The target is a DUF6188 family protein from Rhodococcus fascians, possibly just one domain of it. Its site is a largely hydrophobic set of strands bordered by loops rich in acidic residues.

Target sequence: MTGPLRALISRSVTAVDVGCTLVLRTSGGYEILVESTLSASGSETDELEGSRYEHASNPLNFVGRVIEQARVSDDGALRLMFNDGTTLVAPADPDYEAWTISGPGGAMVVSMPGGGLAIWD

Starting minibinder, 63 residues: MSLREEIFEKYEAYLERRAEKGLSGDEDLYVMAFIAVMAVLFKMDDKDELIEIVEEIREELAQ

All structures and outcomes here are computed predictions, not measurements, and real binding may differ. The starting design has no reliable placement on the target. Each variant is built on the current lead, the best design so far, and compared with it. Edits always refer to the binder.

The first variant makes L29→K in a loop, with I35→V and V37→T in helix 2. The old residues have no dependable contacts to report. The predicted effect is positive, and this becomes the current lead. K29 forms a salt bridge with target E31, despite the like charge of target R25 nearby. V35 rests against target W120 and T37 against target M112. A new charge pair and a better fit may both help, but the edits cannot be separated.

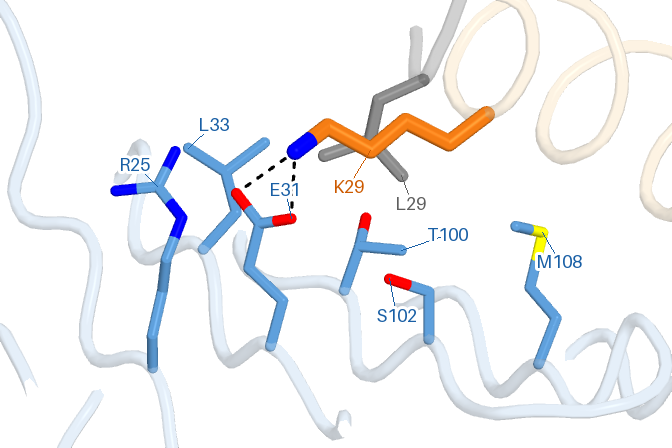
L29→K near target R25, E31 and L33, with the old side chain gray, the new one orange and target residues blue. Each close-up shows one of several predicted models, with close polar atoms joined by dashes; only those that persist from model to model count as bonds in the text.

Next come A33→L in helix 2, where alanine sits against target V110, and K47→Y in helix 3, where lysine lies along target W120. By the model, this variant is far less likely to bind. It has no settled placement, perhaps because leucine needs more room than there is between helix and strands.

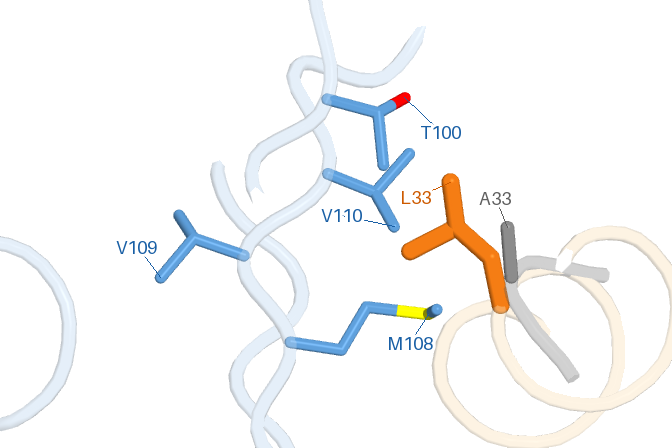
A33→L overlaid on the earlier pose, with target T100, M108 and V110.

Y14→A in helix 1 and Y30→N in helix 2 replace tyrosines that touch target E97 and L33, respectively. The predicted effect is negative, and the binder's position becomes uncertain. Removing both rings with nothing to compensate probably costs useful packing.

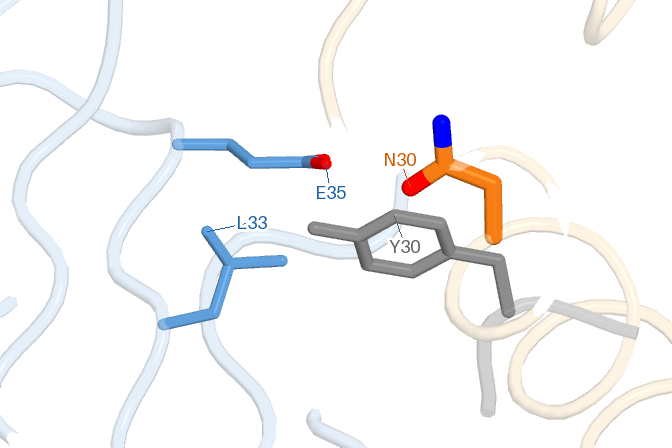
Y30→N beside target L33 and E35.

Another variant combines Y14→A, K29→I, T37→V and K47→R, whose old side chains meet target E97, E31, M112 and W120 in that order. Binding becomes much less likely in the model, with no dependable arrangement. Isoleucine cannot keep the salt bridge, and valine lacks threonine's hydroxyl. Either could matter, since both move back toward the starting chemistry.

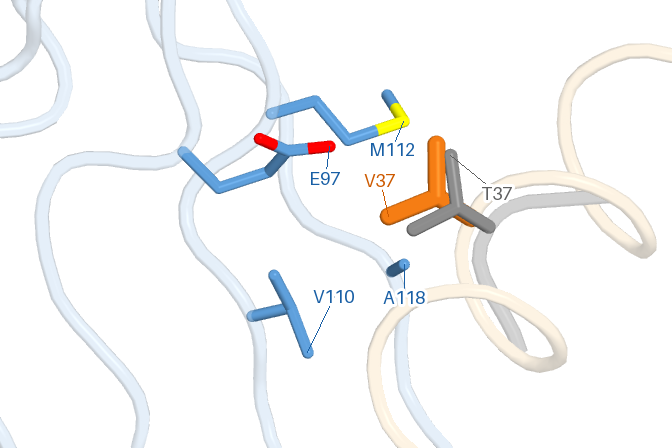
T37→V among target E97, V110, M112 and A118.

R18→N changes a helix 1 arginine paired with target E35, while V35→K changes a valine against target W120. The predicted effect is strongly negative. No new contacts can be trusted, but losing a salt bridge and putting a charge into a hydrophobic contact are both plausible causes.

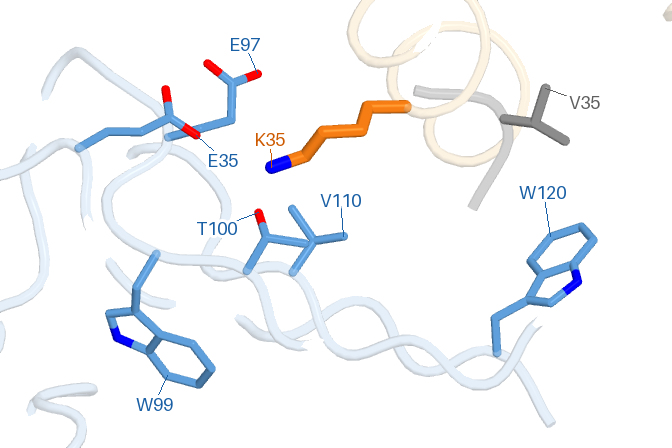
V35→K overlaid on the earlier pose, with target W99, V110 and W120.

K29→R, M32→Y and V35→L enlarge the lysine paired with target E31, the methionine on target M108 and W120, and the valine on that same tryptophan. The model finds this variant less likely to bind and cannot place it firmly. Charge is preserved, so shape is the likelier problem.

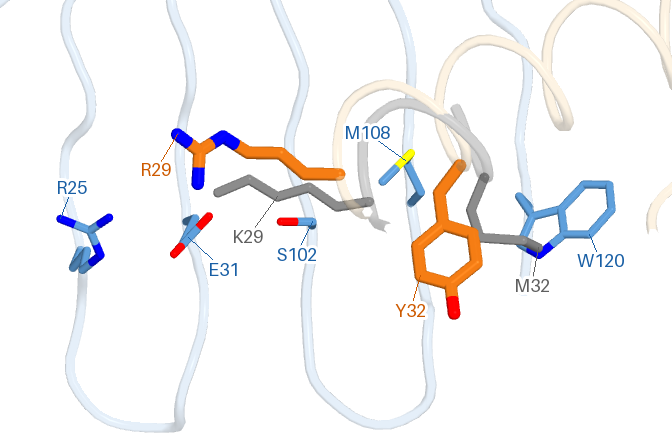
K29→R and M32→Y with target R25, E31, M108 and W120.

Now take E6→K, Y14→A, L41→E and K47→R. Binder E6 and L41 have no lasting contact, while Y14 touches target E97 and K47 touches target W120. The predicted effect is about neutral, so the current lead stays. R47 keeps the tryptophan contact and hydrogen bonds to the backbone of target G106, while the other new residues make no steady contact.

Elsewhere, binder R17 lets go of target Y96 and E97, and binder E20 loses its hydrogen bond to that tyrosine. In exchange, binder L23, K29 and Y30 gain contacts with target Y96, L33 and E97, respectively, so gains and losses may cancel. Since Y14→A and K47→R are tolerated here, K29→I and T37→V become the main suspects in the earlier variant that shared them.

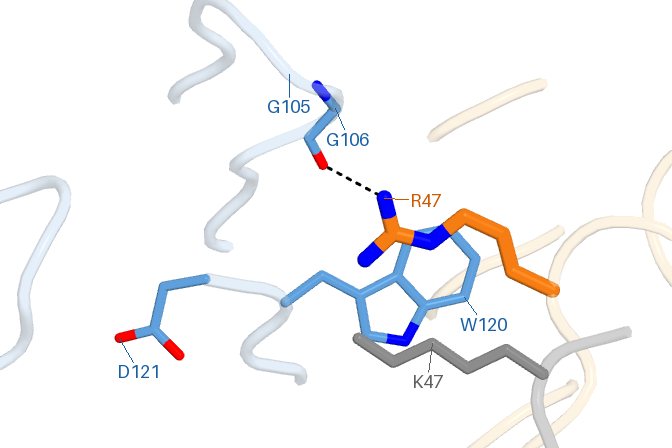
K47→R near target G105, G106, W120 and D121.

Y14→S, K29→E and Y30→N alter the residues touching target E97, E31 and L33. This variant is less likely to bind, by the model, and its placement is unclear. Both tyrosines are again gone, and the new glutamate would probably repel target E31.

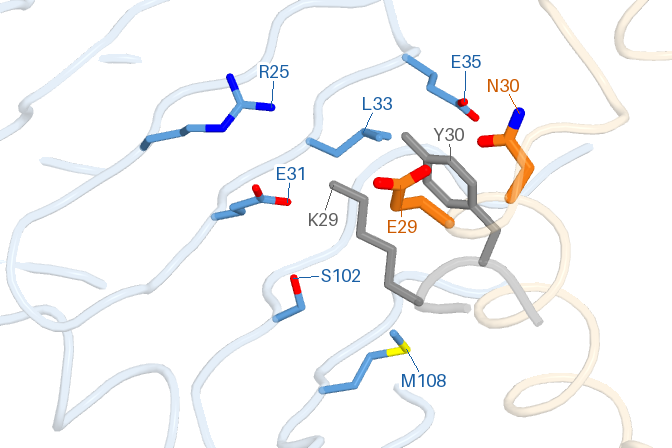
K29→E and Y30→N with target R25, E31, L33 and E35.

A related set is Y14→A, E20→A, Y30→N and A62→G. Besides the tyrosines on target E97 and L33, it replaces a glutamate hydrogen bonded to target Y96 and a helix 3 alanine with no regular partner. The predicted effect is negative, with no well-defined complex. It resembles the tyrosine pair alone, suggesting that the added edits offer no compensation.

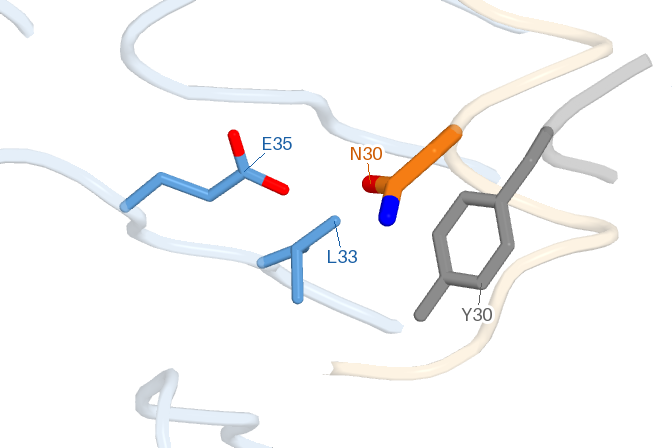
Y30→N with target L33 and E35 alongside.

E20→F, A33→L, A39→V and K47→L all add hydrophobic character. Beforehand, E20 hydrogen bonds to target Y96, A33 meets target V110, and target W120 is grazed by A39 and contacted by K47. The model makes binding far less likely and finds no convincing placement. Crowding at binder position 33 is again a candidate, though any of these edits could contribute.

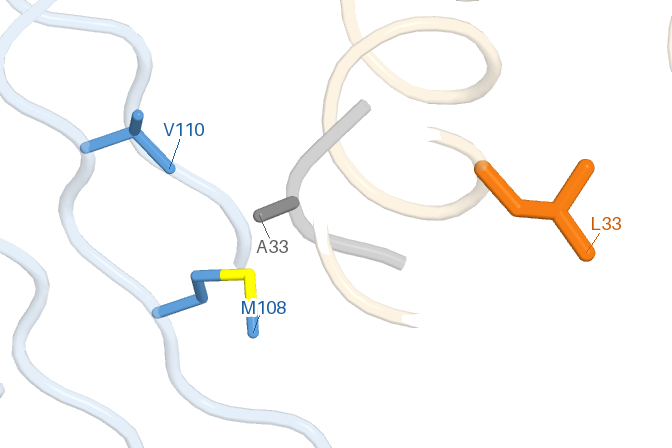
A33→L superimposed on the earlier pose, beside target M108 and V110.

The following variant carries Y14→E, K21→E, G22→D and V40→I. Y14 touches target E97, and K21 lies on target Y96 while hydrogen bonding to the backbone of target E35. G22 just brushes target C20, and V40 sits against target M112 and A118. The predicted effect is heavily negative, leaving the pose unresolved. Added acids are likely unwelcome beside the target's acidic loops, and isoleucine may also fit poorly.

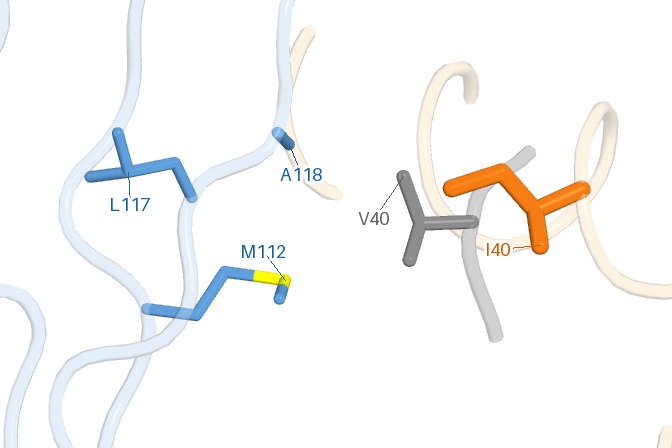
V40→I overlaid on the earlier pose, with target M112, L117 and A118.

K21→L and A39→Q replace the lysine at target E35 and Y96 and the alanine at the edge of target W120. Modelled binding is much less likely, and no clear pose emerges. Leucine's side chain cannot donate a hydrogen bond, while glutamine may be too large or polar beside the tryptophan.

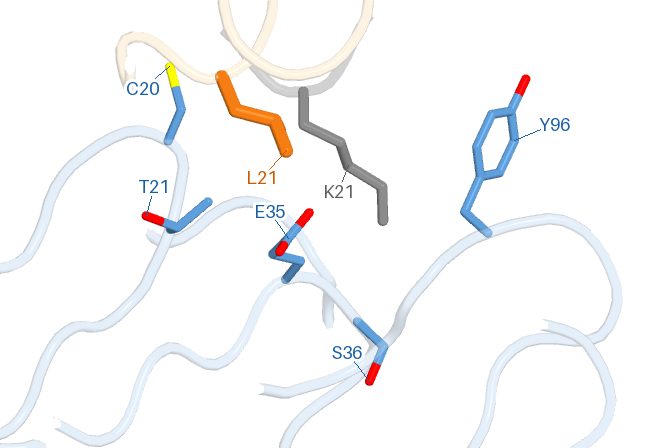
K21→L near target T21, E35 and Y96.

With R18→E, E20→K and A33→M, the affected contacts are the salt bridge to target E35, the hydrogen bond to target Y96 and the packing against target V110. The predicted effect is sharply negative. Without a reliable pose, the likely explanations are repulsion from target E35 and extra bulk at binder position 33.

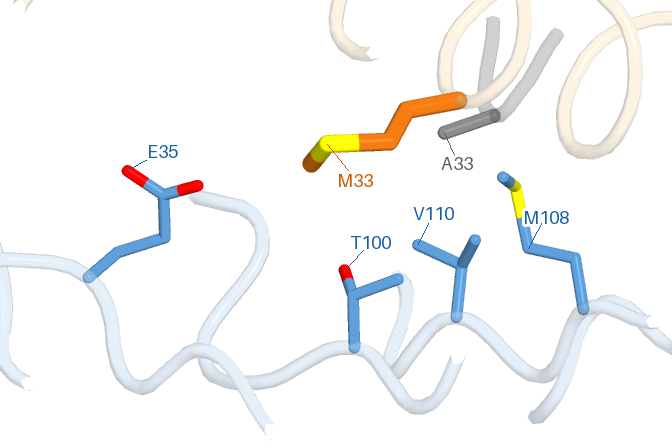
A33→M among target E35, T100, M108 and V110.

Consider D26→Y, Y30→N, K47→R and E49→L. Loop residue D26 and helix 3 residue E49 have no steady partners, while Y30 touches target L33 and K47 touches target W120. By the model, this variant is more likely to bind, and it becomes the current lead.

R47 stays on target W120, and binder A39 now packs there too. Y26, N30 and L49 make no lasting contact. Binder K29 loses its packing on target E31 but also leaves the like charge of target R25. Less repulsion and a closer fit at the tryptophan may help, though the contacts single out no edit.

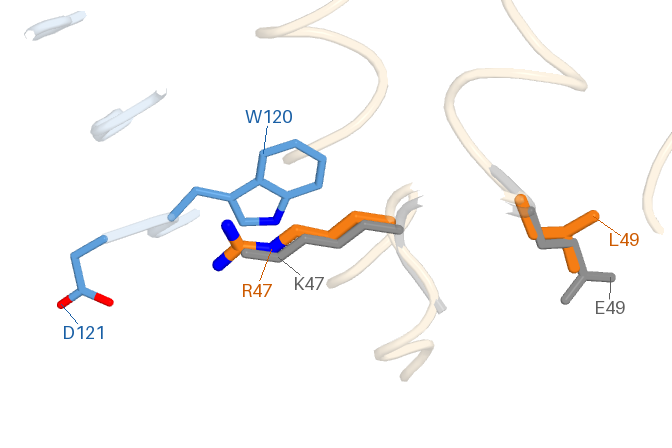
K47→R and E49→L with target W120 and D121.

On that background, Y14→S replaces the tyrosine against target E97, and E59→A replaces a helix 3 glutamate with no steady contact. The predicted effect is strongly positive, and both edits join the current lead. S14 only grazes target E97 and A59 has no partner, but the binder shifts. Binder R17 leaves target Y96 and E97 to lie against target D95 and hydrogen bond to its backbone. Binder K21 gains a salt bridge to target D93, while binder E20 loses its bond to target Y96.

The shift may match helix 1 better to the acidic loop, and removing a negative charge could also help. Notice that both tyrosines are now gone, a combination that fared poorly before. One possible difference is binder Y26, which in this pose contacts target E97.

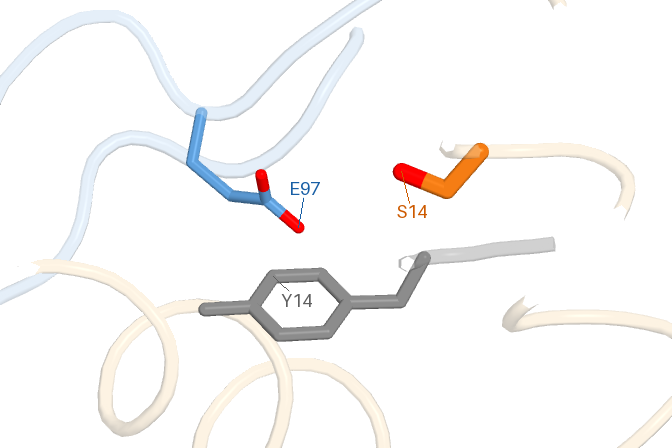
Y14→S beside target E97.

L23→I, T37→L and R47→M change residues resting on target Y96, M112 and W120, respectively. The model rates this variant far less likely to bind and no longer places it reliably. Threonine's small size or its hydroxyl may matter, consistent with the variant containing T37→V, but neither change is tested alone.

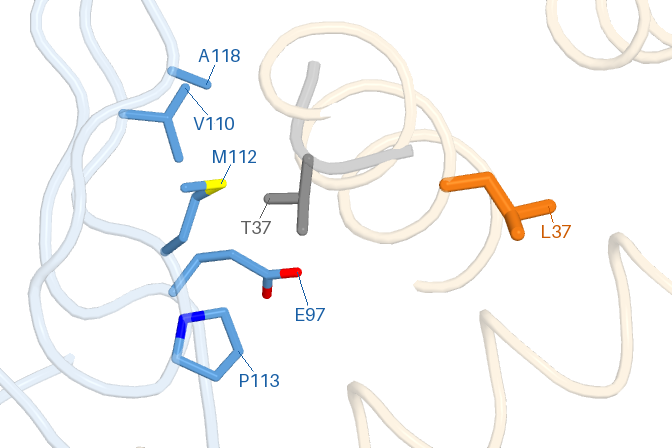
T37→L overlaid on the earlier pose, with target E97, V110 and M112.

A19→I in helix 1 and E52→R in helix 3 involve residues without steady target contacts. The predicted effect is negative. Neither replacement engages the target, although target E97 gains a hydrogen bond from binder T37 and loses packing with binder Y26. These contacts do not clearly explain the decline.

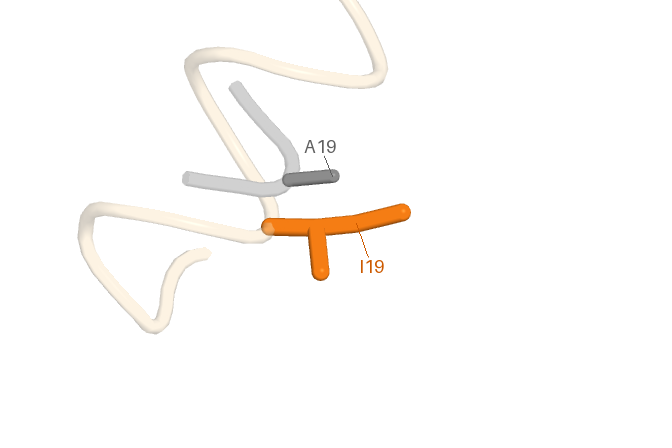
A19→I, with no target residue close enough to draw.

Then there are R17→N, A33→R and V40→M. R17 contacts target D95, A33 lies against target E97 and V110, and V40 meets target M112 and A118. Binding is far less likely, by the model. Yet N17 and M40 keep the old contacts, and R33 adds packing on target L33 and T100, a salt bridge to target E35, and hydrogen bonds to target T100 and the backbone of target E97.

Binder L23 also gains contact with target E35, but binder N30 loses its hydrogen bond there, and binder K21 loses its salt bridge to target D95. Burying a large charged side chain may cost more than its new contacts return. A busier interface need not be a better one.

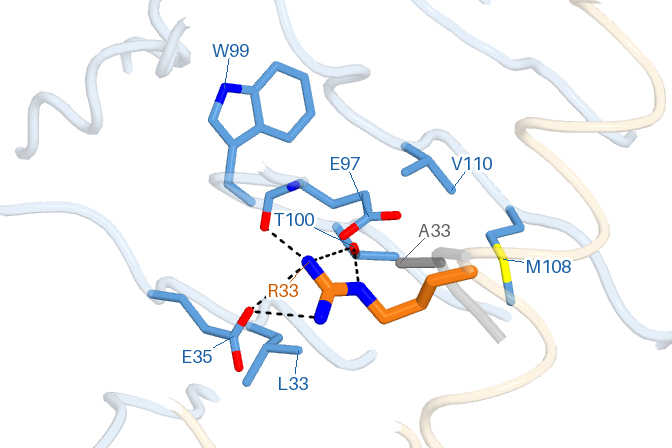
A33→R among target L33, E35, E97, T100 and V110.

The best design overall is the one produced by Y14→S and E59→A, which also carries D26→Y, L29→K, Y30→N, I35→V, V37→T, K47→R and E49→L. Its interface is predicted with confidence, and by the model it is far more likely to bind than the start.

Final sequence: MSLREEIFEKYEASLERRAEKGLSGYEDKNVMAFVATMAVLFKMDDRDLLIEIVEEIRAELAQ

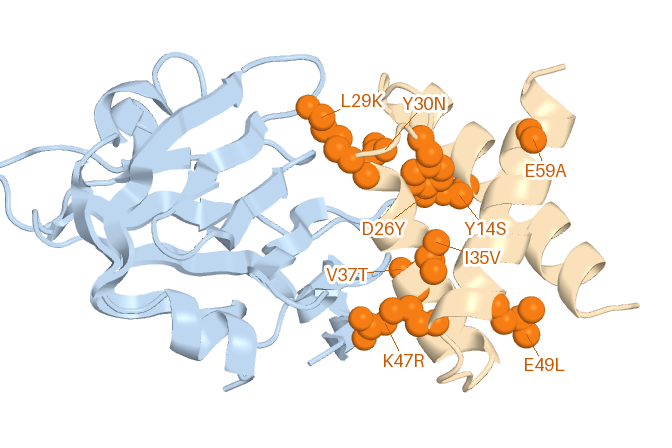
The whole final complex, with the target pale blue, the binder pale orange and side chains that differ from the start as orange spheres.

For this target, the predictions favor a helix of mostly compact side chains lying on the strands. Binder A33 sits on target V110, T37 on target M112, and V40 on target M112 and A118. Target W120 is surrounded by the binder's nonpolar M32, V35, A36 and A39, plus a long basic residue at position 47. Binder K29 lies against target L33.

Along the acidic loops, they favor positive charges and hydrogen bond donors. Binder R17 meets target D95, R18 and N30 meet target E35, and K21 pairs with target D93 and D95. Binder L23 adds hydrophobic packing on target Y96, and Y26 offers a ring and a hydrogen bond to target E97. A small residue at binder position 14 suits this arrangement.

The predictions argue against bulk at binder position 33, acids or neutral residues at 18 and 21, a charge at 35, and purely hydrophobic replacements at 37. Every variant changes several residues, so these are patterns across combinations, and an edit that fares poorly in one setting can still belong in another.